User: The target is a DUF190 domain-containing protein from Actinomycetes.

Target sequence: MTHHPASALRVMILLSENDTWHHKPLYSEVVHRARAAGLAGASVFRGIEGFGASALVHTSRILSLSEDLPIVVVIVDSESKVRAFLPELDEILSDAVVLVDPVEFIRYQTEPHR

Starting minibinder, 76 residues: GLSVEVLVAGYVSEKDKEKIAEKGLAFLKTGDFTRRAARKLAIDLIKKFGLKSVHIFVIDHPDGSQTLYLILIANN

Computed backbone of the complex, before any changes:
Amino acid sequence: MTHHPASALRVMILLSENDTWHHKPLYSEVVHRARAAGLAGASVFRGIEGFGASALVHTSRILSLSEDLPIVVVIVDSESKVRAFLPELDEILSDAVVLVDPVEFIRYQTEPHR
Amino acid sequence: GLSVEVLVAGYVSEKDKEKIAEKGLAFLKTGDFTRRAARKLAIDLIKKFGLKSVHIFVIDHPDGSQTLYLILIANN
Repeated sequence: MTHHPASALRVMILLSENDTWHHKPLYSEVVHRARAAGLAGASVFRGIEGFGASALVHTSRILSLSEDLPIVVVIVDSESKVRAFLPELDEILSDAVVLVDPVEFIRYQTEPHR
Repeated sequence: GLSVEVLVAGYVSEKDKEKIAEKGLAFLKTGDFTRRAARKLAIDLIKKFGLKSVHIFVIDHPDGSQTLYLILIANN
């Protein structure tokens, strides 16, 4: 492998599966905006449980934990693209937790055989 | 294999992160990923380490390994 790793940021956006924006799932809107902003990709993971009272994740202080599972949206891209994108999240994420970590980014590009 | 990744919004000492990861690994080893079992882990972590909330994700990899993600919201 002859590619040198580039620095990148991993963004993890913690949401609830039942959060919405304009009648559609909030996590879907985050993915839509990431794609529209030209980010390399976004992945959605569904958790198996969340517990606690947290205004930071759009749950009420009196928690019902029965059906509202956590969702994390993961985005990895260059620092410049991530930093340009993060302000759009402020518009749709009023009290969300967003974790940002540096990571090594390596892209493997092969031509289709055919 | 089995691995645990502990992610924190706020502050948790490195020593406490290690203890939390140990509890996470024990949970992974049980193989019981029901909401009831996961809730018990979350409540135990919140009480023992003074956290605001705990969010639990289990990722199954194609090679049969698993990663547990514990996303912790600290009280500070």

How does this design sit on the target?

Reply: Its second strand pairs with a target strand, binder V54 and I56 forming backbone hydrogen bonds along target I48, E49 and F51. Its second helix covers the same stretch, with binder R35 and R39 forming salt bridges to target E49. All structures and binding effects here are computed predictions, with no experimental measurements behind them. Each step is compared with the template, the best design so far.

User: What do the binder mutations A42G and K52T do?

Reply: They are predicted to impair binding. Binder A42, in the second helix, and K52, in the second strand, only graze the target around F51, and the variant has no reliable placement. Glycine may destabilize the helix, but the two effects cannot be separated.

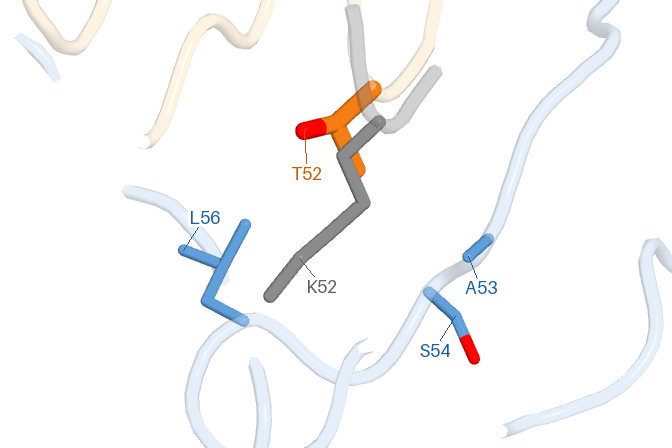
Binder K52T, with the old side chain gray, the new one orange, and target A53, S54 and L56 blue. These views use one predicted model apiece and draw its polar contacts as dashes; a bond that most other predictions lack is treated as absent in the text.

User: What about R39V with F57N?

Reply: A weaker binder is expected. Binder R39 pairs with target E49, while F57 lies against a largely hydrophobic patch including target L14, F45, P70 and V72. The new arrangement is uncertain, but losing either the charge or the aromatic ring could be costly.

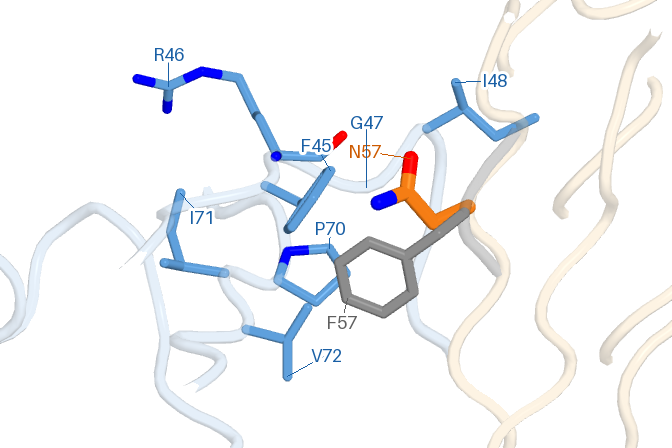
F57N overlaid on the template's pose, with target F45, P70, I71 and V72.

User: And F33L with S53E?

Reply: This pair is predicted to be harmful. Binder F33, in a loop, brushes target I48, and S53, in the second strand, brushes target F51 and G52. With no dependable pose for the variant, these faint contacts leave the result unexplained.

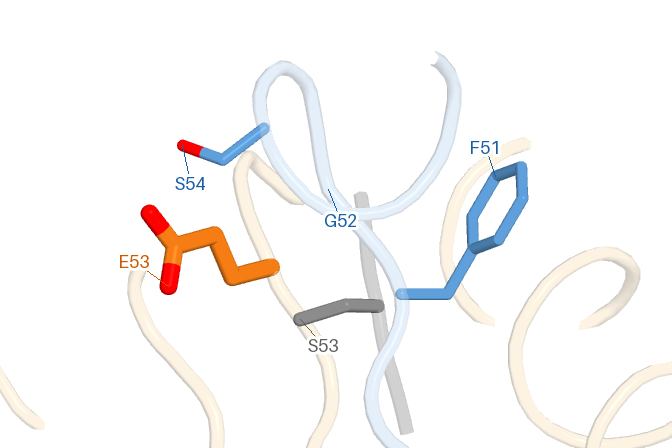
S53E beside target F51, G52 and S54.

User: How does R35V fare alone?

Reply: It is predicted to impair binding. Besides its salt bridge, binder R35 hydrogen-bonds to the backbone of target L65 and S66 and rests against target L69. The variant cannot be placed confidently, but a short, nonpolar valine can supply neither polar interaction, which probably explains the loss.

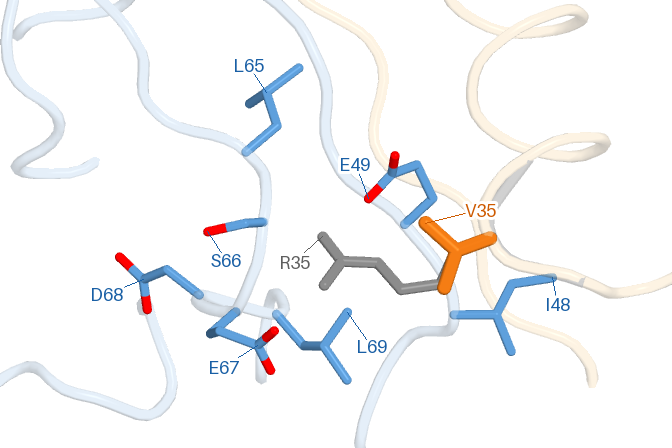
R35V superimposed on the template's pose, near target E49, L65, S66 and L69.

User: What happens with A9W and K52Y?

Reply: The variant is expected to be a weaker binder. Binder A9, in a loop, just reaches target V97 and L99, and K52 skims target A53 and L56. Large rings may fit these margins poorly, though the model is too uncertain to show a clash.

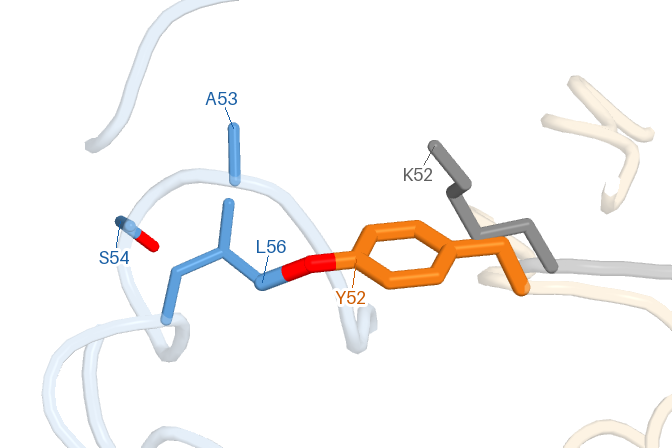
K52Y with target A53, S54 and L56.

User: And V8M together with I73D?

Reply: They are predicted to be harmful. Binder I73, in the third strand, packs against target V97, whereas loop residue V8 hardly meets target L99. No clear pose emerges. A charge beside a hydrophobic valine is a plausible penalty, but V8M may contribute too.

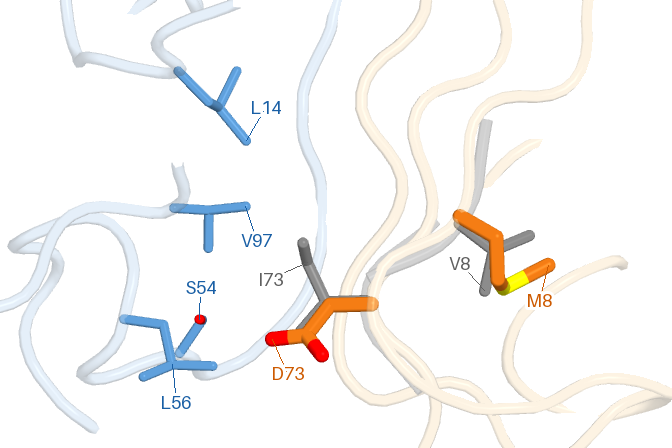
I73D and V8M laid onto the template's pose, with target L14, S54, L56 and V97.

User: What do R35K and F57Y do?

Reply: Together they are predicted to impair binding. Lysine keeps the charge that suits target E49 but has less reach and fewer hydrogen-bond donors than arginine. Tyrosine adds a hydroxyl where binder F57 meets mostly nonpolar residues. Either might matter, and the new contacts are unresolved.

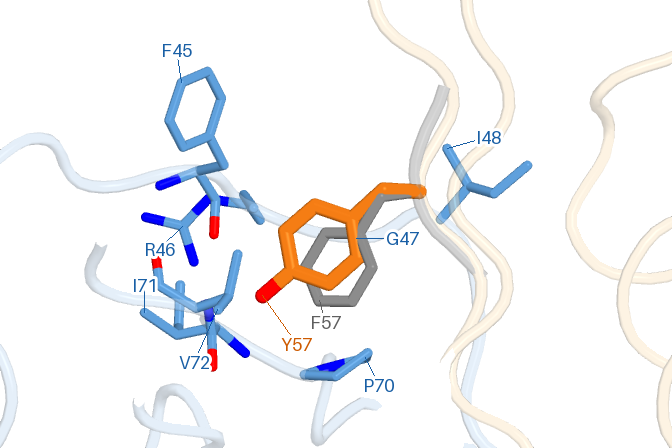
F57Y overlaid on the template's pose, among target F45, R46, P70 and V72.

User: How about V8F?

Reply: It is predicted to be harmful. Binder V8 has only a glancing contact with target L99, and the variant's placement is unreliable. Contacts do not explain the result, though the ring could disturb the binder's own loop.

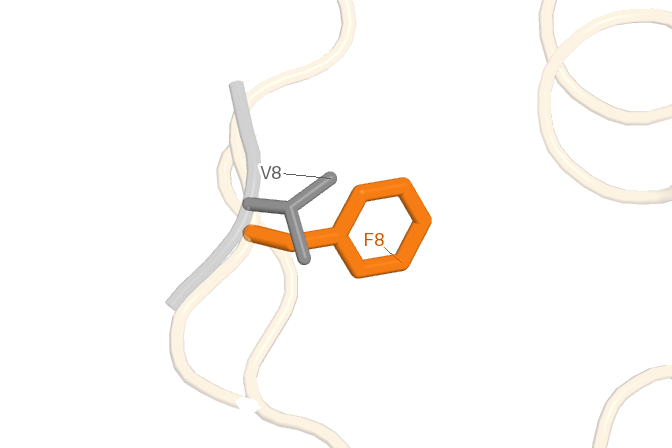
V8F, with no target residue close enough to draw.

User: And F33Y?

Reply: This mutation is predicted to be harmless, ranking about level with the starting design, which remains the template. Binder F33 only brushes target I48, so there may be room for a hydroxyl, although this variant also lacks a trustworthy pose.

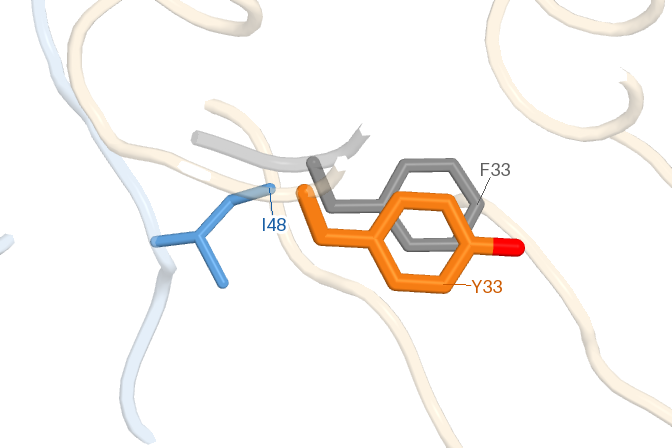
F33Y next to target I48.

User: What about L7P with S53E?

Reply: The pair is predicted to improve binding greatly, and the variant becomes the template. In the binder's loop, L7 contacts target M12 and L99, while P7 keeps only M12. Binder E53 packs against target G52, which serine merely grazes. Elsewhere, binder A9, R35 and I71 gain packing against target L99, E49 and V72, respectively.

Proline may hold the loop in a favorable shape. However, neither mutation is tested alone, and S53E also appears in the lower-ranked pair with F33L, so the credit belongs to the combination.

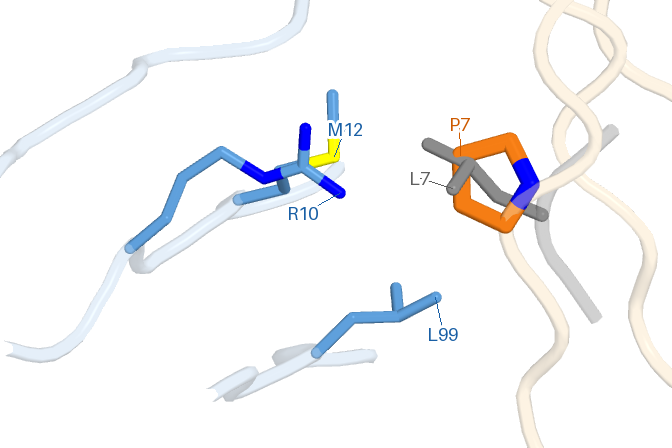
L7P with target R10, M12 and L99.

User: On that template, what do E53D and Y69F do?

Reply: They are expected to give a weaker binder. Binder D53 keeps the contact with target G52, adds packing against target S54, and hydrogen-bonds to the target backbone from G52 to S54. Binder position 69, in the third strand, meets target M12 with either ring. However, binder R35, I43 and I46 lose packing against target E49, L56 and G52, respectively. Those losses along the helix may outweigh the new hydrogen bonds.

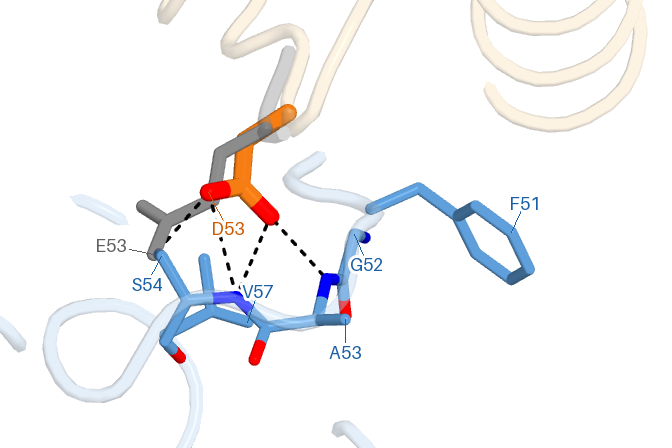
E53D beside target G52, A53 and S54.

User: And F27I with R35M?

Reply: These are predicted to be very harmful. Binder F27, in the first helix, leans on target I48, and R35 engages target E49 and L69. The variant has no convincing pose. Methionine cannot form the salt bridge, which fits the R35V result, but losing the ring may add to the cost.

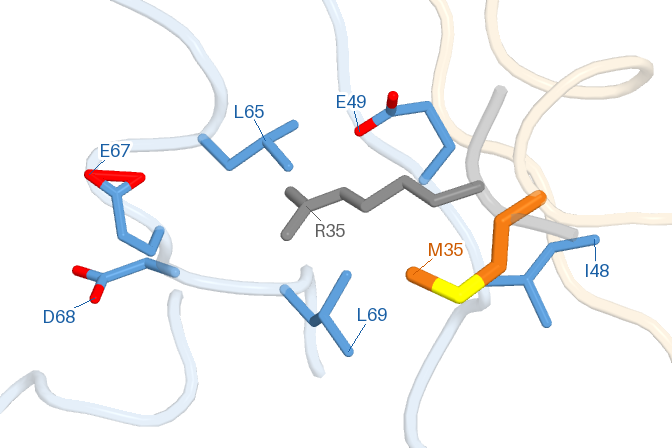
R35M superimposed on the template's pose, near target I48, E49 and L69.

User: What does H55N do?

Reply: It is predicted to be helpful, and joins L7P and S53E in the template. Binder H55, in the second strand, touches target L14, G50 and P70, while N55 keeps L14 and P70. Binder A9 and I71 also stop packing against target L99. No added contact explains the gain, but the smaller side chain may sit more comfortably beside the paired strands.

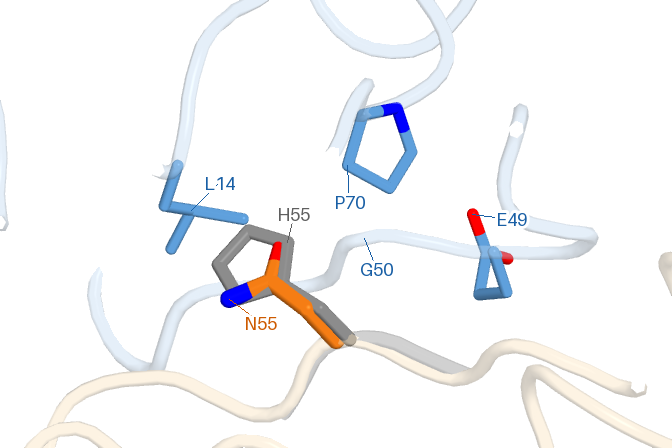
H55N among target L14, E49, G50 and P70.

User: How do F33V and A38L fare?

Reply: A much weaker binder is expected. Binder A38, in the second helix, sits against target I48 and E49, and F33 lightly touches that same I48. Leucine may be too large for alanine's space, but the new geometry is uncertain and F33V could share the blame.

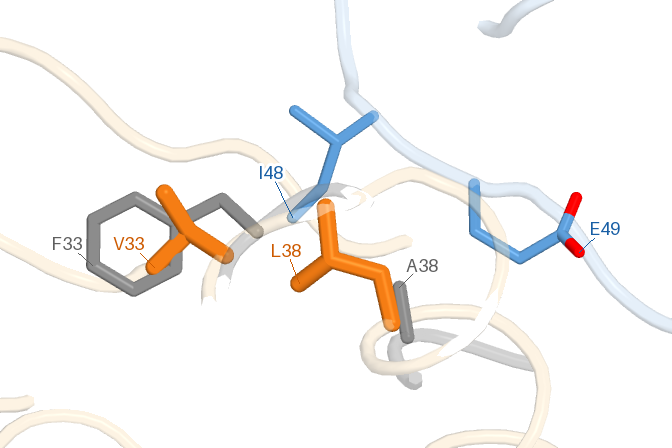
A38L and F33V laid onto the template's pose, with target I48 and E49.

User: And V8W?

Reply: It is predicted to impair binding severely. Like valine, tryptophan scarcely reaches target L99, and binder I56 even gains packing against target E49. The contacts do not account for the drop. As with V8F, bulk may strain the binder itself.

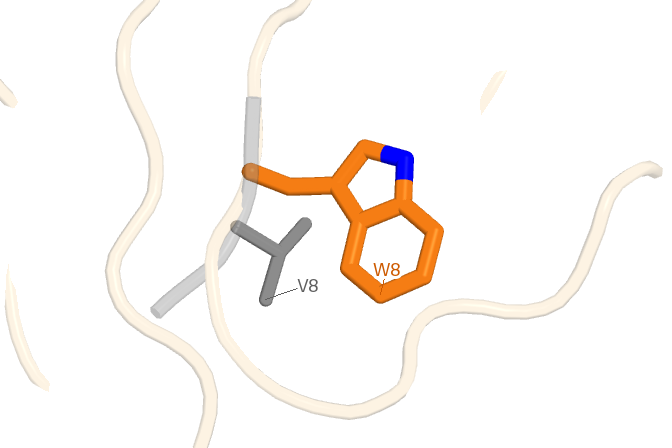
V8W, with no target residue within drawing distance.

User: What about K52R with N55H?

Reply: They are predicted to be very harmful. Binder position 52 keeps its backbone hydrogen bond to target A53, and H55 regains target G50. Binder I71 recovers target L99, while I43 loses target L56. Undoing the helpful H55N probably explains part of the loss, and the size of the drop suggests that arginine contributes too.

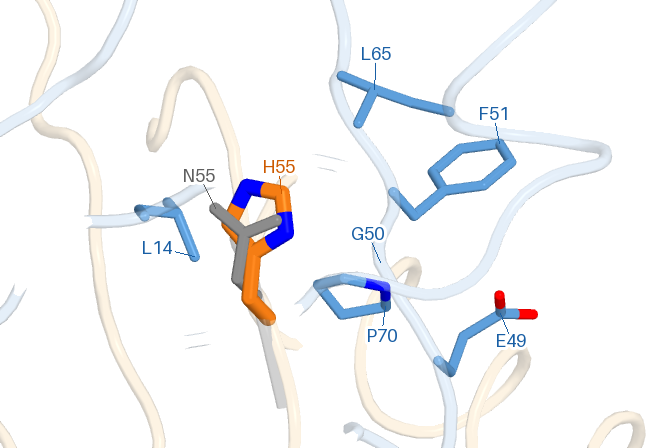
N55H near target L14, G50 and P70.

User: Which design ranks highest, and what does this target want from a binder?

Reply: The best carries L7P, S53E and H55N. It has a confidently modelled interface and is expected to be a much stronger binder than the start.

Its sequence: GLSVEVPVAGYVSEKDKEKIAEKGLAFLKTGDFTRRAARKLAIDLIKKFGLKEVNIFVIDHPDGSQTLYLILIANN

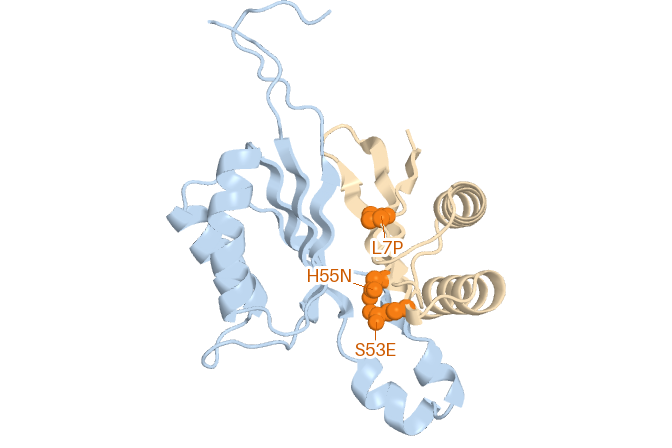
The final complex, with the target pale blue, the binder pale orange, and the side chains changed by L7P, S53E and H55N as orange spheres.

The predictions favor a binder strand whose backbone, at K52, V54 and I56, pairs with the target between I48 and A53. Hydrophobic side chains flank it: binder F57 covers the patch around target L14, F45 and V72, binder F27 and a small A38 meet target I48, and binder I43 and I46 meet target F51. Charges are complementary, with binder R35 and R39 facing target E49 and binder E5 facing target R10.

Within the binder, they also favor P7 together with E53, and asparagine over histidine at 55. Single mutations argue against valine at 35 and large aromatics at 8. Less directly, paired mutations argue against bulk at 38, glycine at 42, charge at 73, added polarity at 57 and replacing K52. Extra contacts alone do not ensure stronger predicted binding.